User: Here are a target, a carrier domain-containing protein from Pseudomonadota, and a nanobody designed against it.

Target: MKTETMLIQILESVIGVKKVTGDTRFLDIGGNSLNLVEVLKQIKAKTGVAPSPRLFFDKTRSTVAALSAEIDTLREMSSAAAPVAG

Starting nanobody: DVQLVESGGGLVNPGGSLRLSCAASGRTSGIYAMGWFRQAPGKEREFVVAISRRGRSLDAVSLEGRFTISRDNAKNTVYLQINSLRPEDTAVYYCASRVNFRGSNVEDPGSWDYWGQGTLVTVSS

This is the structural model for those sequences.
């Protein structure tokens, strides 16, 4: 499963929304500091890494695509090889 | 063992730019990430940027994208480009490398295995 697809599924499940795409920003779909806790927990459970919470509130870096790229980057820096997401 | 040597520090005017270099030598085949931290007087060492073996980069969100890392794999060298310099960027800049897996705490200095001795950047006020 691609990281972006995984993140969309987490966001839809935790926040309870359905129209999430790569261009969607976390705050624009009802993301907040409370539901971010569960989002980060699920990201960590599935990938072994978690982005900085501050990133989820950034004007330009909190899109699903940007967050997914950050997750992929963190996985590369936490392993000798870049694993396939999933 | 890995040895890291920084160069390129100096005195610069506000609004200017500077490029730092870090050359890695020794047992470099095990390095899977390299990065830059900085330490201003009286402050703790702070994460700036990092780059993976495959060239993906990550920067500290608080630094507003003014810091860019690049890598020359043929020379085992990474570069830090610092743009729009401000007096608060005055610090000793340290190069670091990750060889042992310590989890996802890339911004934690304690998760980095080898360090250079640092190069001073001074931005006039």
């Amino acid at each position: 499963m691609k990281t972006e697809t995984m993140l969309i599924q987490i966001l839809e499940s935790v926040i309870g929304v359905k129209k999430v795409t790569g261009d969607t920003r976390f705050l624009d779909i009802g993301g907040n500091s409370l539901n971010l806790v569960e989002v980060l927990k699920q990201i960590k459970a599935k990938t072994g890494v978690a982005p900085s919470p501050r990133l989820f509130f950034d004007k330009t870096r909190s899109t699903v695509a940007a967050l997914s790229a950050e997750i992929d980057t963190l996985r590369e820096m936490s392993s000798a090889a870049a694993p396939v997401a999933g | 063992d890995v040895q890291l040597v920084e160069s390129g520090g100096g005195l610069v005017n506000p609004g200017g730019s500077l490029r730092l270099s870090c050359a890695a030598s020794g047992r470099t085949s095990g390095i899977y990430a390299m990065g830059w931290f900085r330490q201003a007087p009286g402050k703790e060492r702070e994460f700036v940027v990092a780059i993976s073996r495959r060239g993906r980069s990550l920067d500290a969100v608080s630094l507003e994208g003014r810091f860019t890392i690049s890598r020359d794999n043929a020379k085992n060298t990474v570069y830090l480009q610092i743009n729009s310099l401000r007096p608060e960027d005055t610090a000793v800049y340290y190069c670091a490398s990750r060889v042992n897996f310590r989890g996802s705490n890339v911004e934690d200095p304690g998760s980095w295995d080898y360090w250079g001795q640092g190069t001073l950047v001074t931005v006039s006020s």

How does the nanobody sit?

Advisor: It lies against a helical face of the target. Its A33 (CDR1), A50 and S52 (CDR2) and V106 (CDR3) surround target M77, while its R56 and D59 form salt bridges with target E76 and R61. Numbering is sequential along each chain, and edits always refer to the nanobody. All structures and effects of edits here are computed by a prediction model, not measured.

User: What does A33W/L58I do? A33 rests on target M77, and L58, in CDR2, on target E70, T73 and L74.

Advisor: It is predicted to diminish binding sharply, leaving no reliable pose. Tryptophan may be too bulky beside target M77, though isoleucine could share the blame.

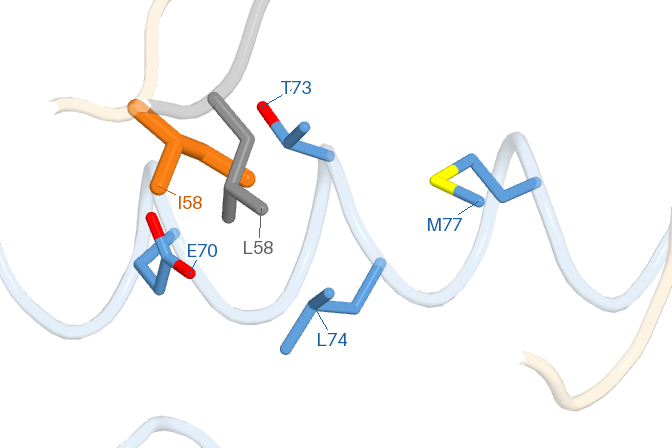
L58I beside target E70, T73, L74 and M77, with the old side chain gray, the new one orange and the target blue. Dashes in these pictures mark polar contacts in a single prediction; only those that persist from model to model count as bonds in the text.

User: And R54W/R98Y? Nanobody R54 lies against target E76, and R98, in CDR3, hydrogen-bonds to the backbone of target M77.

Advisor: Predicted binding diminishes. The model cannot place this design with confidence, so the cause is unclear.

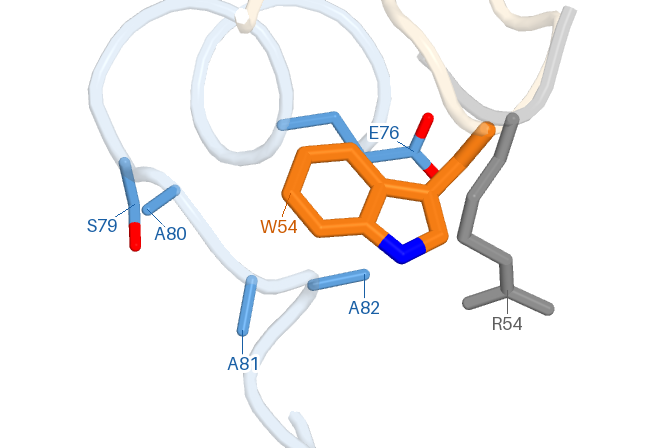
R54W, overlaid on the earlier pose, with target E76 and S79 to A82.

User: What about R54M/L58M/R98T, at those same contacts with target E76, the E70 to L74 stretch and M77?

Advisor: This is predicted to diminish binding greatly. No dependable pose emerges, and the three effects cannot be separated.

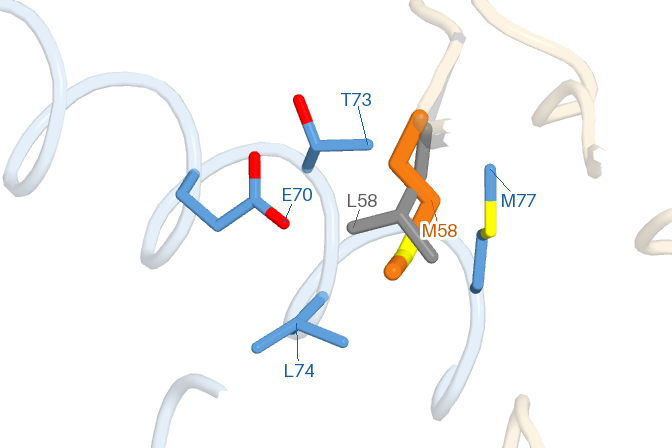
L58M, overlaid on the earlier pose, with target E70, T73, L74 and M77.

User: Y32P/L58V/R98K changes L58 and R98 again, along with Y32, which leans on target S79 and A80. How does it fare?

Advisor: It is predicted to boost binding and becomes the best design so far. V58 keeps leucine's contacts and adds target M77, which P32 also grazes. K98 has no lasting contact, and R56 stops packing against target E76. Smaller side chains may let the loops settle closer around the methionine.

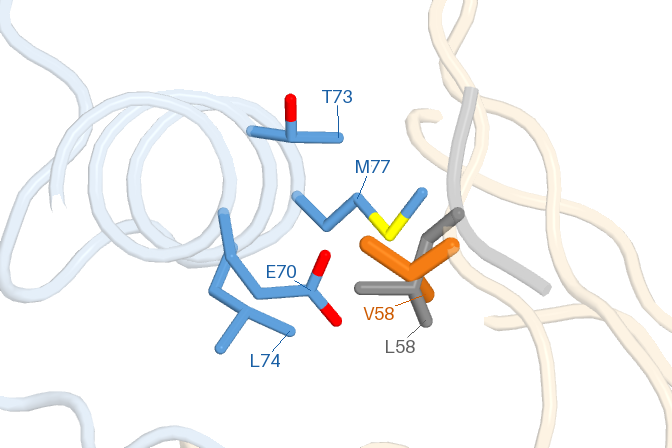
L58V with target E70, T73, L74 and M77.

User: On that background, what about R54V/D59W? Nanobody R54 and D59 form salt bridges with target E76 and R61, respectively.

Advisor: The model expects diminished binding and finds no convincing pose. Losing two charge pairs at once is a plausible cause.

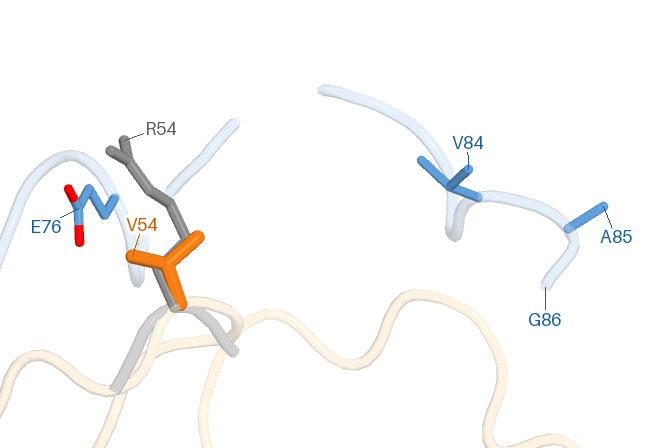
R54V with target E76, V84, A85 and G86.

User: And R53D/F101L? R53 has no regular target contact, and F101, in CDR3, only brushes target S79.

Advisor: Predicted binding is essentially unchanged, so the edits are not kept. D53 also stays clear of the target, while L101 rests on target S78. Both positions seem peripheral here.

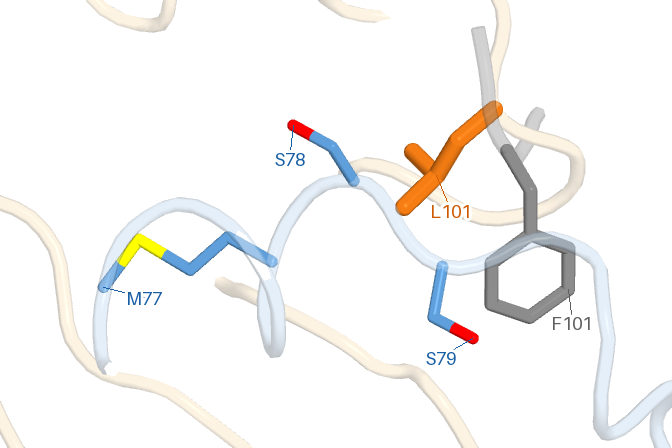
F101L with target M77, S78 and S79.

User: What does S52F/F101Y do? Besides F101, it replaces nanobody S52, which hydrogen-bonds to target E76 and packs against E76 and M77.

Advisor: It is predicted to diminish binding, with no trustworthy pose. Phenylalanine cannot make serine's hydrogen bond and probably crowds the helix.

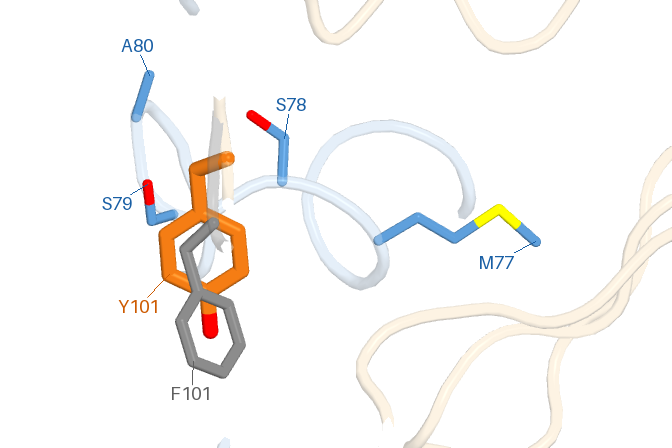
F101Y, overlaid on the earlier pose, with target M77 to A80.

User: S52T/S104P changes that serine again, plus S104, which now just grazes target K44. What happens?

Advisor: Binding is predicted to diminish. T52 preserves the hydrogen bond and packing, and P104 lightly touches target K44, G48 and V49. These contacts do not explain the decline.

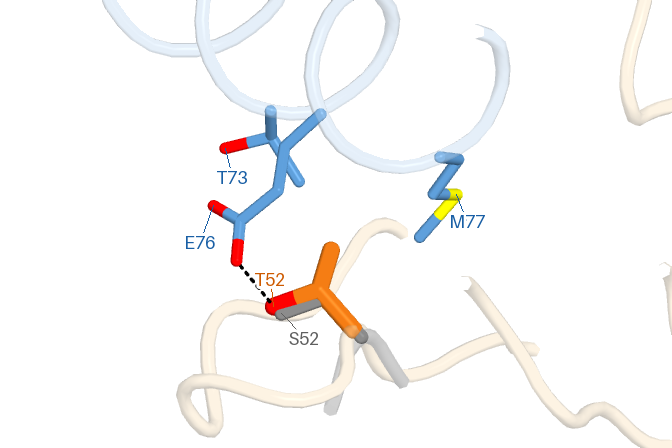
S52T with target T73, E76 and M77.

User: How about S57T/D59Y/G103T? S57 skims target T73 and M77, D59 pairs with target R61, and G103 has no consistent partner.

Advisor: Predicted binding diminishes, and the pose is uncertain. Tyrosine cannot form the salt bridge, and replacing glycine may strain CDR3.

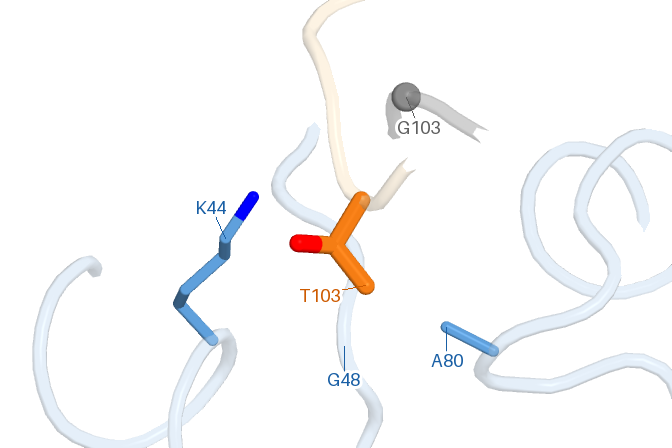
G103T, overlaid on the earlier pose, with target K44, G48 and A80.

User: And A33D/I51L/R53Q? A33 sits on target M77, I51 brushes it, and R53 has no steady partner.

Advisor: This is predicted to diminish binding severely, with no credible pose. A charge pressed against the nonpolar methionine is the likeliest problem.

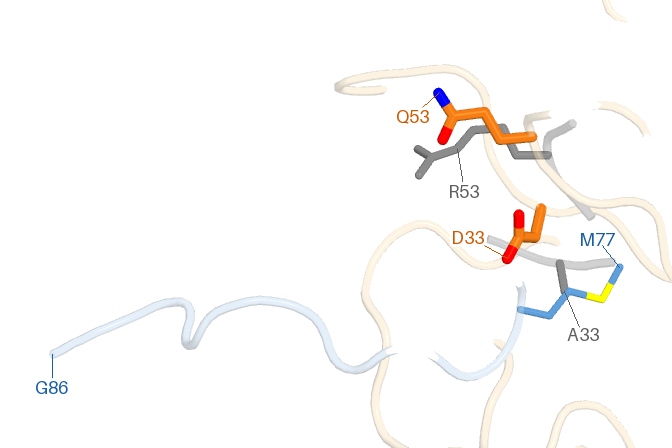
R53Q and A33D with target M77 and G86.

User: What about S52D/R54K, where both original residues make polar contacts with target E76?

Advisor: Predicted binding diminishes steeply, and the model settles on no pose. Lysine keeps the positive charge, but aspartate would probably repel the target's glutamate.

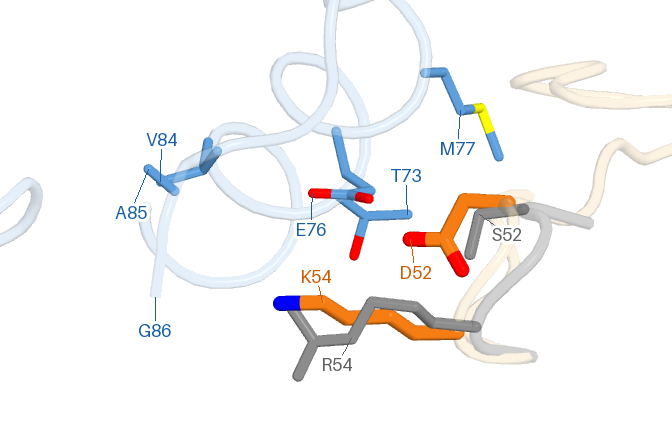
S52D and R54K with target T73, E76, M77 and V84 to G86.

User: What does V99T/E107Y do in CDR3? V99 has no lasting contact, and E107 only grazes the target's S52.

Advisor: It is predicted to boost binding greatly, making it the best design so far. Y107 packs against target P51, S52 and L74 and hydrogen-bonds to the backbone of that serine, while T99 brushes target A80. A ring with a hydroxyl suits this mix of nonpolar surface and exposed backbone, so tyrosine probably contributes more, though neither edit is tested alone.

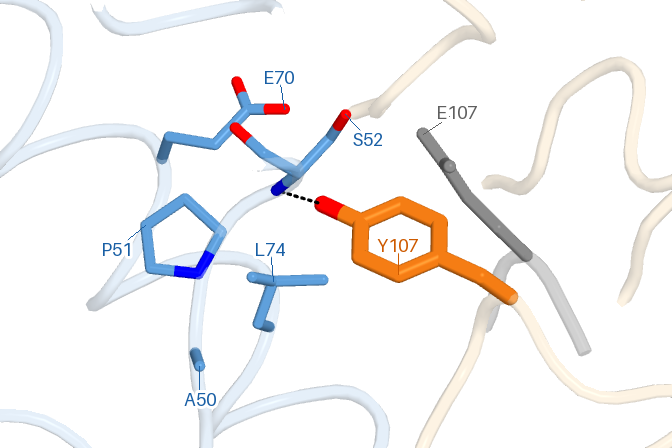
E107Y with target A50, P51, S52, E70 and L74.

User: From there, what about K98T/V106I? K98 now skims target M77 and S78, and V106 packs against target L74 and M77.

Advisor: The pair is predicted to diminish binding substantially. T98 loses those light contacts, while I106 keeps valine's partners. Its extra carbon might crowd a snug site, but the contacts leave so large a drop unexplained.

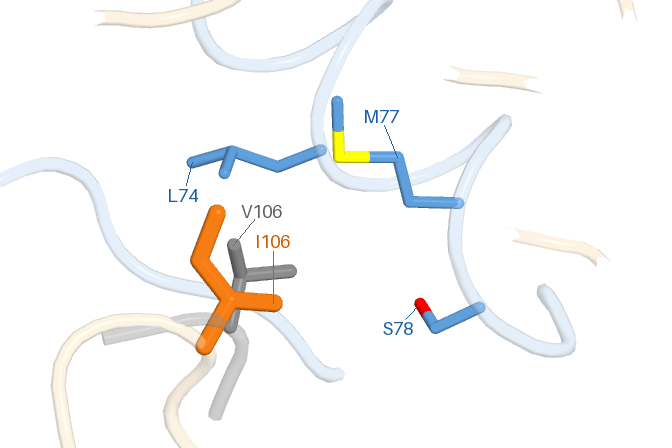
V106I with target L74, M77 and S78.

User: And I51Y/S52V? I51 brushes target M77, and nanobody S52 holds its hydrogen bond to target E76.

Advisor: Predicted binding is much diminished, and the pose shifts. Y51 still only grazes target M77, and V52 packs against target T73, E76 and M77 without a hydrogen bond. Nanobody R53 gains a salt bridge to target E76, but V58 leaves target E70 and M77. The missing hydroxyl or the bulky tyrosine may unseat CDR2.

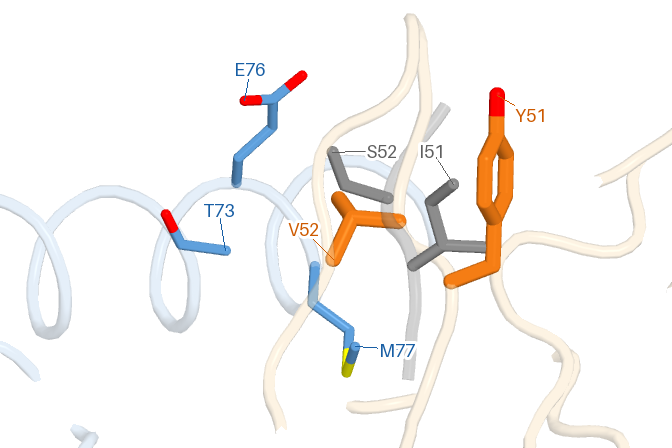
S52V and I51Y with target T73, E76 and M77.

User: How does S52F/F101W fare? The serine contacts target E76 and M77, and F101 now rests on target S78 and S79.

Advisor: It is predicted to diminish binding heavily, with no reliable pose. Both designs carrying F52 lose ground, suggesting there is little room at that position.

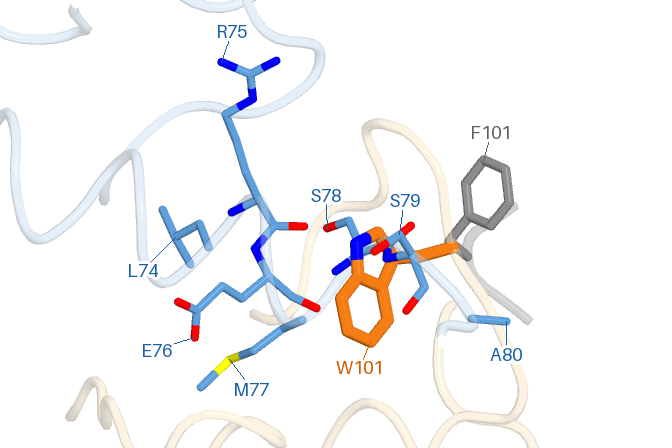
F101W, overlaid on the earlier pose, with target L74 to A80.

User: V58L/Y107E restores two starting residues. V58 touches target E70, T73, L74 and M77, and Y107 target P51, S52 and L74. What follows?

Advisor: Binding is predicted to diminish sharply. L58 keeps all of valine's partners, but E107 merely grazes the target's S52. Nanobody R54 loses its salt bridge, although R56 gains contacts with target T73 and E76. Losing the tyrosine looks like the main cost.

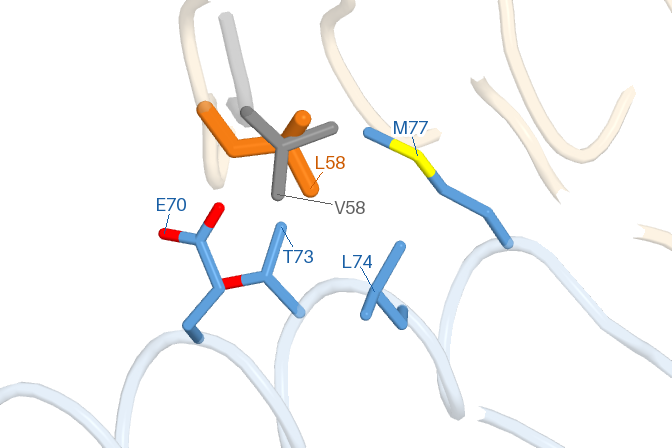
V58L with target E70, T73, L74 and M77.

User: What about A33M/F101N? A33 lies on target M77, and F101 on target S78 and S79.

Advisor: The model expects greatly diminished binding. M33 still meets target M77, but V106 no longer does, and N101 only brushes target S78. The longer residue at 33 may push CDR3 off the target's methionine.

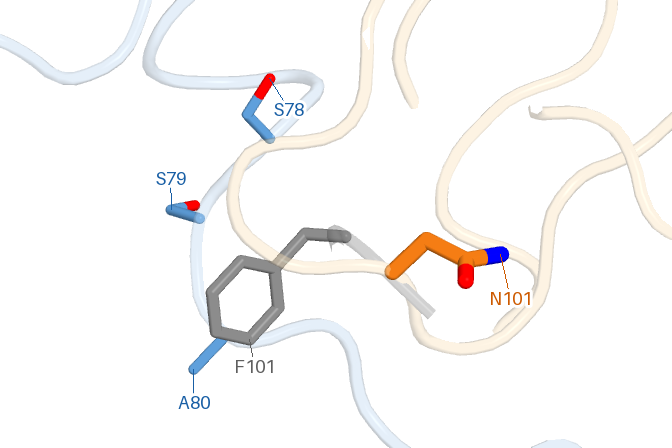
F101N with target S78, S79 and A80.

User: And S57D/Y107Q? S57 skims target T73 and M77, while Y107 spans target P51, S52 and L74.

Advisor: This is predicted to diminish binding by a wide margin. D57 keeps serine's light contacts, whereas Q107, like glutamate, hardly reaches the target's S52. That again points to the tyrosine, though the added charge at 57 could also matter.

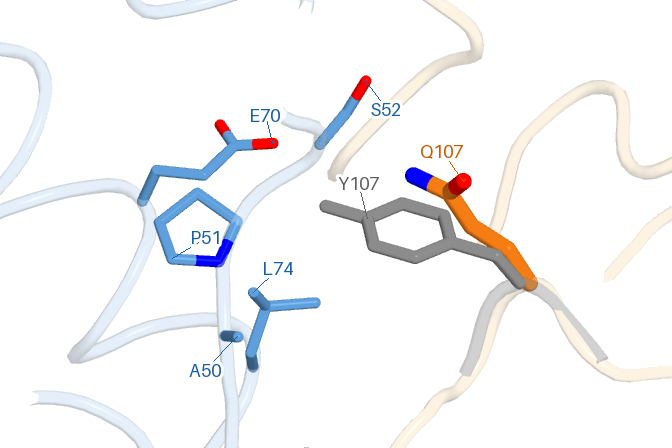
Y107Q with target A50, P51, S52, E70 and L74.

User: What does R54Y/N100P do? Nanobody R54 packs against target E76 and forms a salt bridge with it, and N100 has no regular contact.

Advisor: It is predicted to boost binding, and both edits are kept. Y54 lies against target E76 without the salt bridge, and P100 meets target S79 and A80. R53 gains target A81, while F101 leaves target S78. Proline may steady CDR3, and R56 still pairs with the glutamate, which may make the second arginine dispensable.

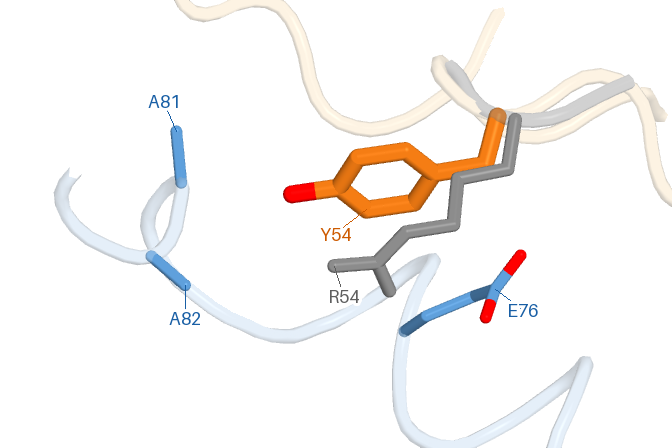
R54Y with target E76, A81 and A82.

User: Which design is best overall?

Advisor: That one, carrying Y32P/R54Y/L58V/R98K/V99T/N100P/E107Y. It is predicted to bind far better than the start, with a confidently modelled interface.

Final nanobody: DVQLVESGGGLVNPGGSLRLSCAASGRTSGIPAMGWFRQAPGKEREFVVAISRYGRSVDAVSLEGRFTISRDNAKNTVYLQINSLRPEDTAVYYCASKTPFRGSNVYDPGSWDYWGQGTLVTVSS

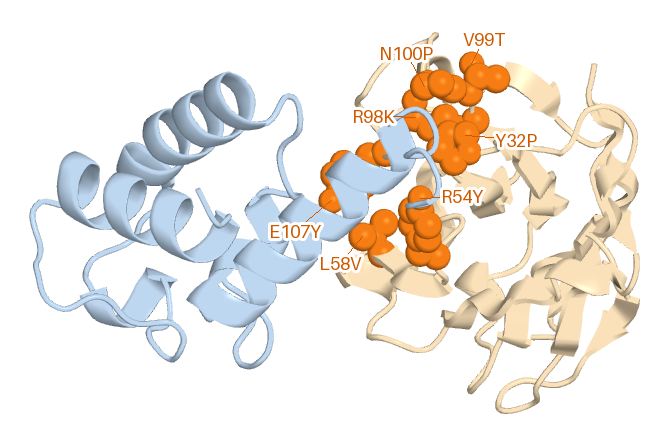
The final complex, with the target pale blue, the nanobody pale orange and side chains that differ from the start as orange spheres.

User: So what does this target want from a binder?

Advisor: The predictions favor compact, nonpolar side chains around target M77 and neighboring L74, supplied by nanobody P32, A33, A50, V58 and V106. They favor a small hydroxyl side chain at nanobody 52 and arginine at 56 facing target E76, with an acid at 59 for target R61. Tyrosine at 107, covering target P51, S52 and L74, has some of the strongest support. At the edges, nanobody P100 meets target S79 and A80, and S104 hydrogen-bonds to target K44 and G48.

The predictions argue against bulk or negative charge at nanobody 33 and 52, and against giving up D59 or Y107. Because every design combines edits, each of these single-position preferences remains an inference.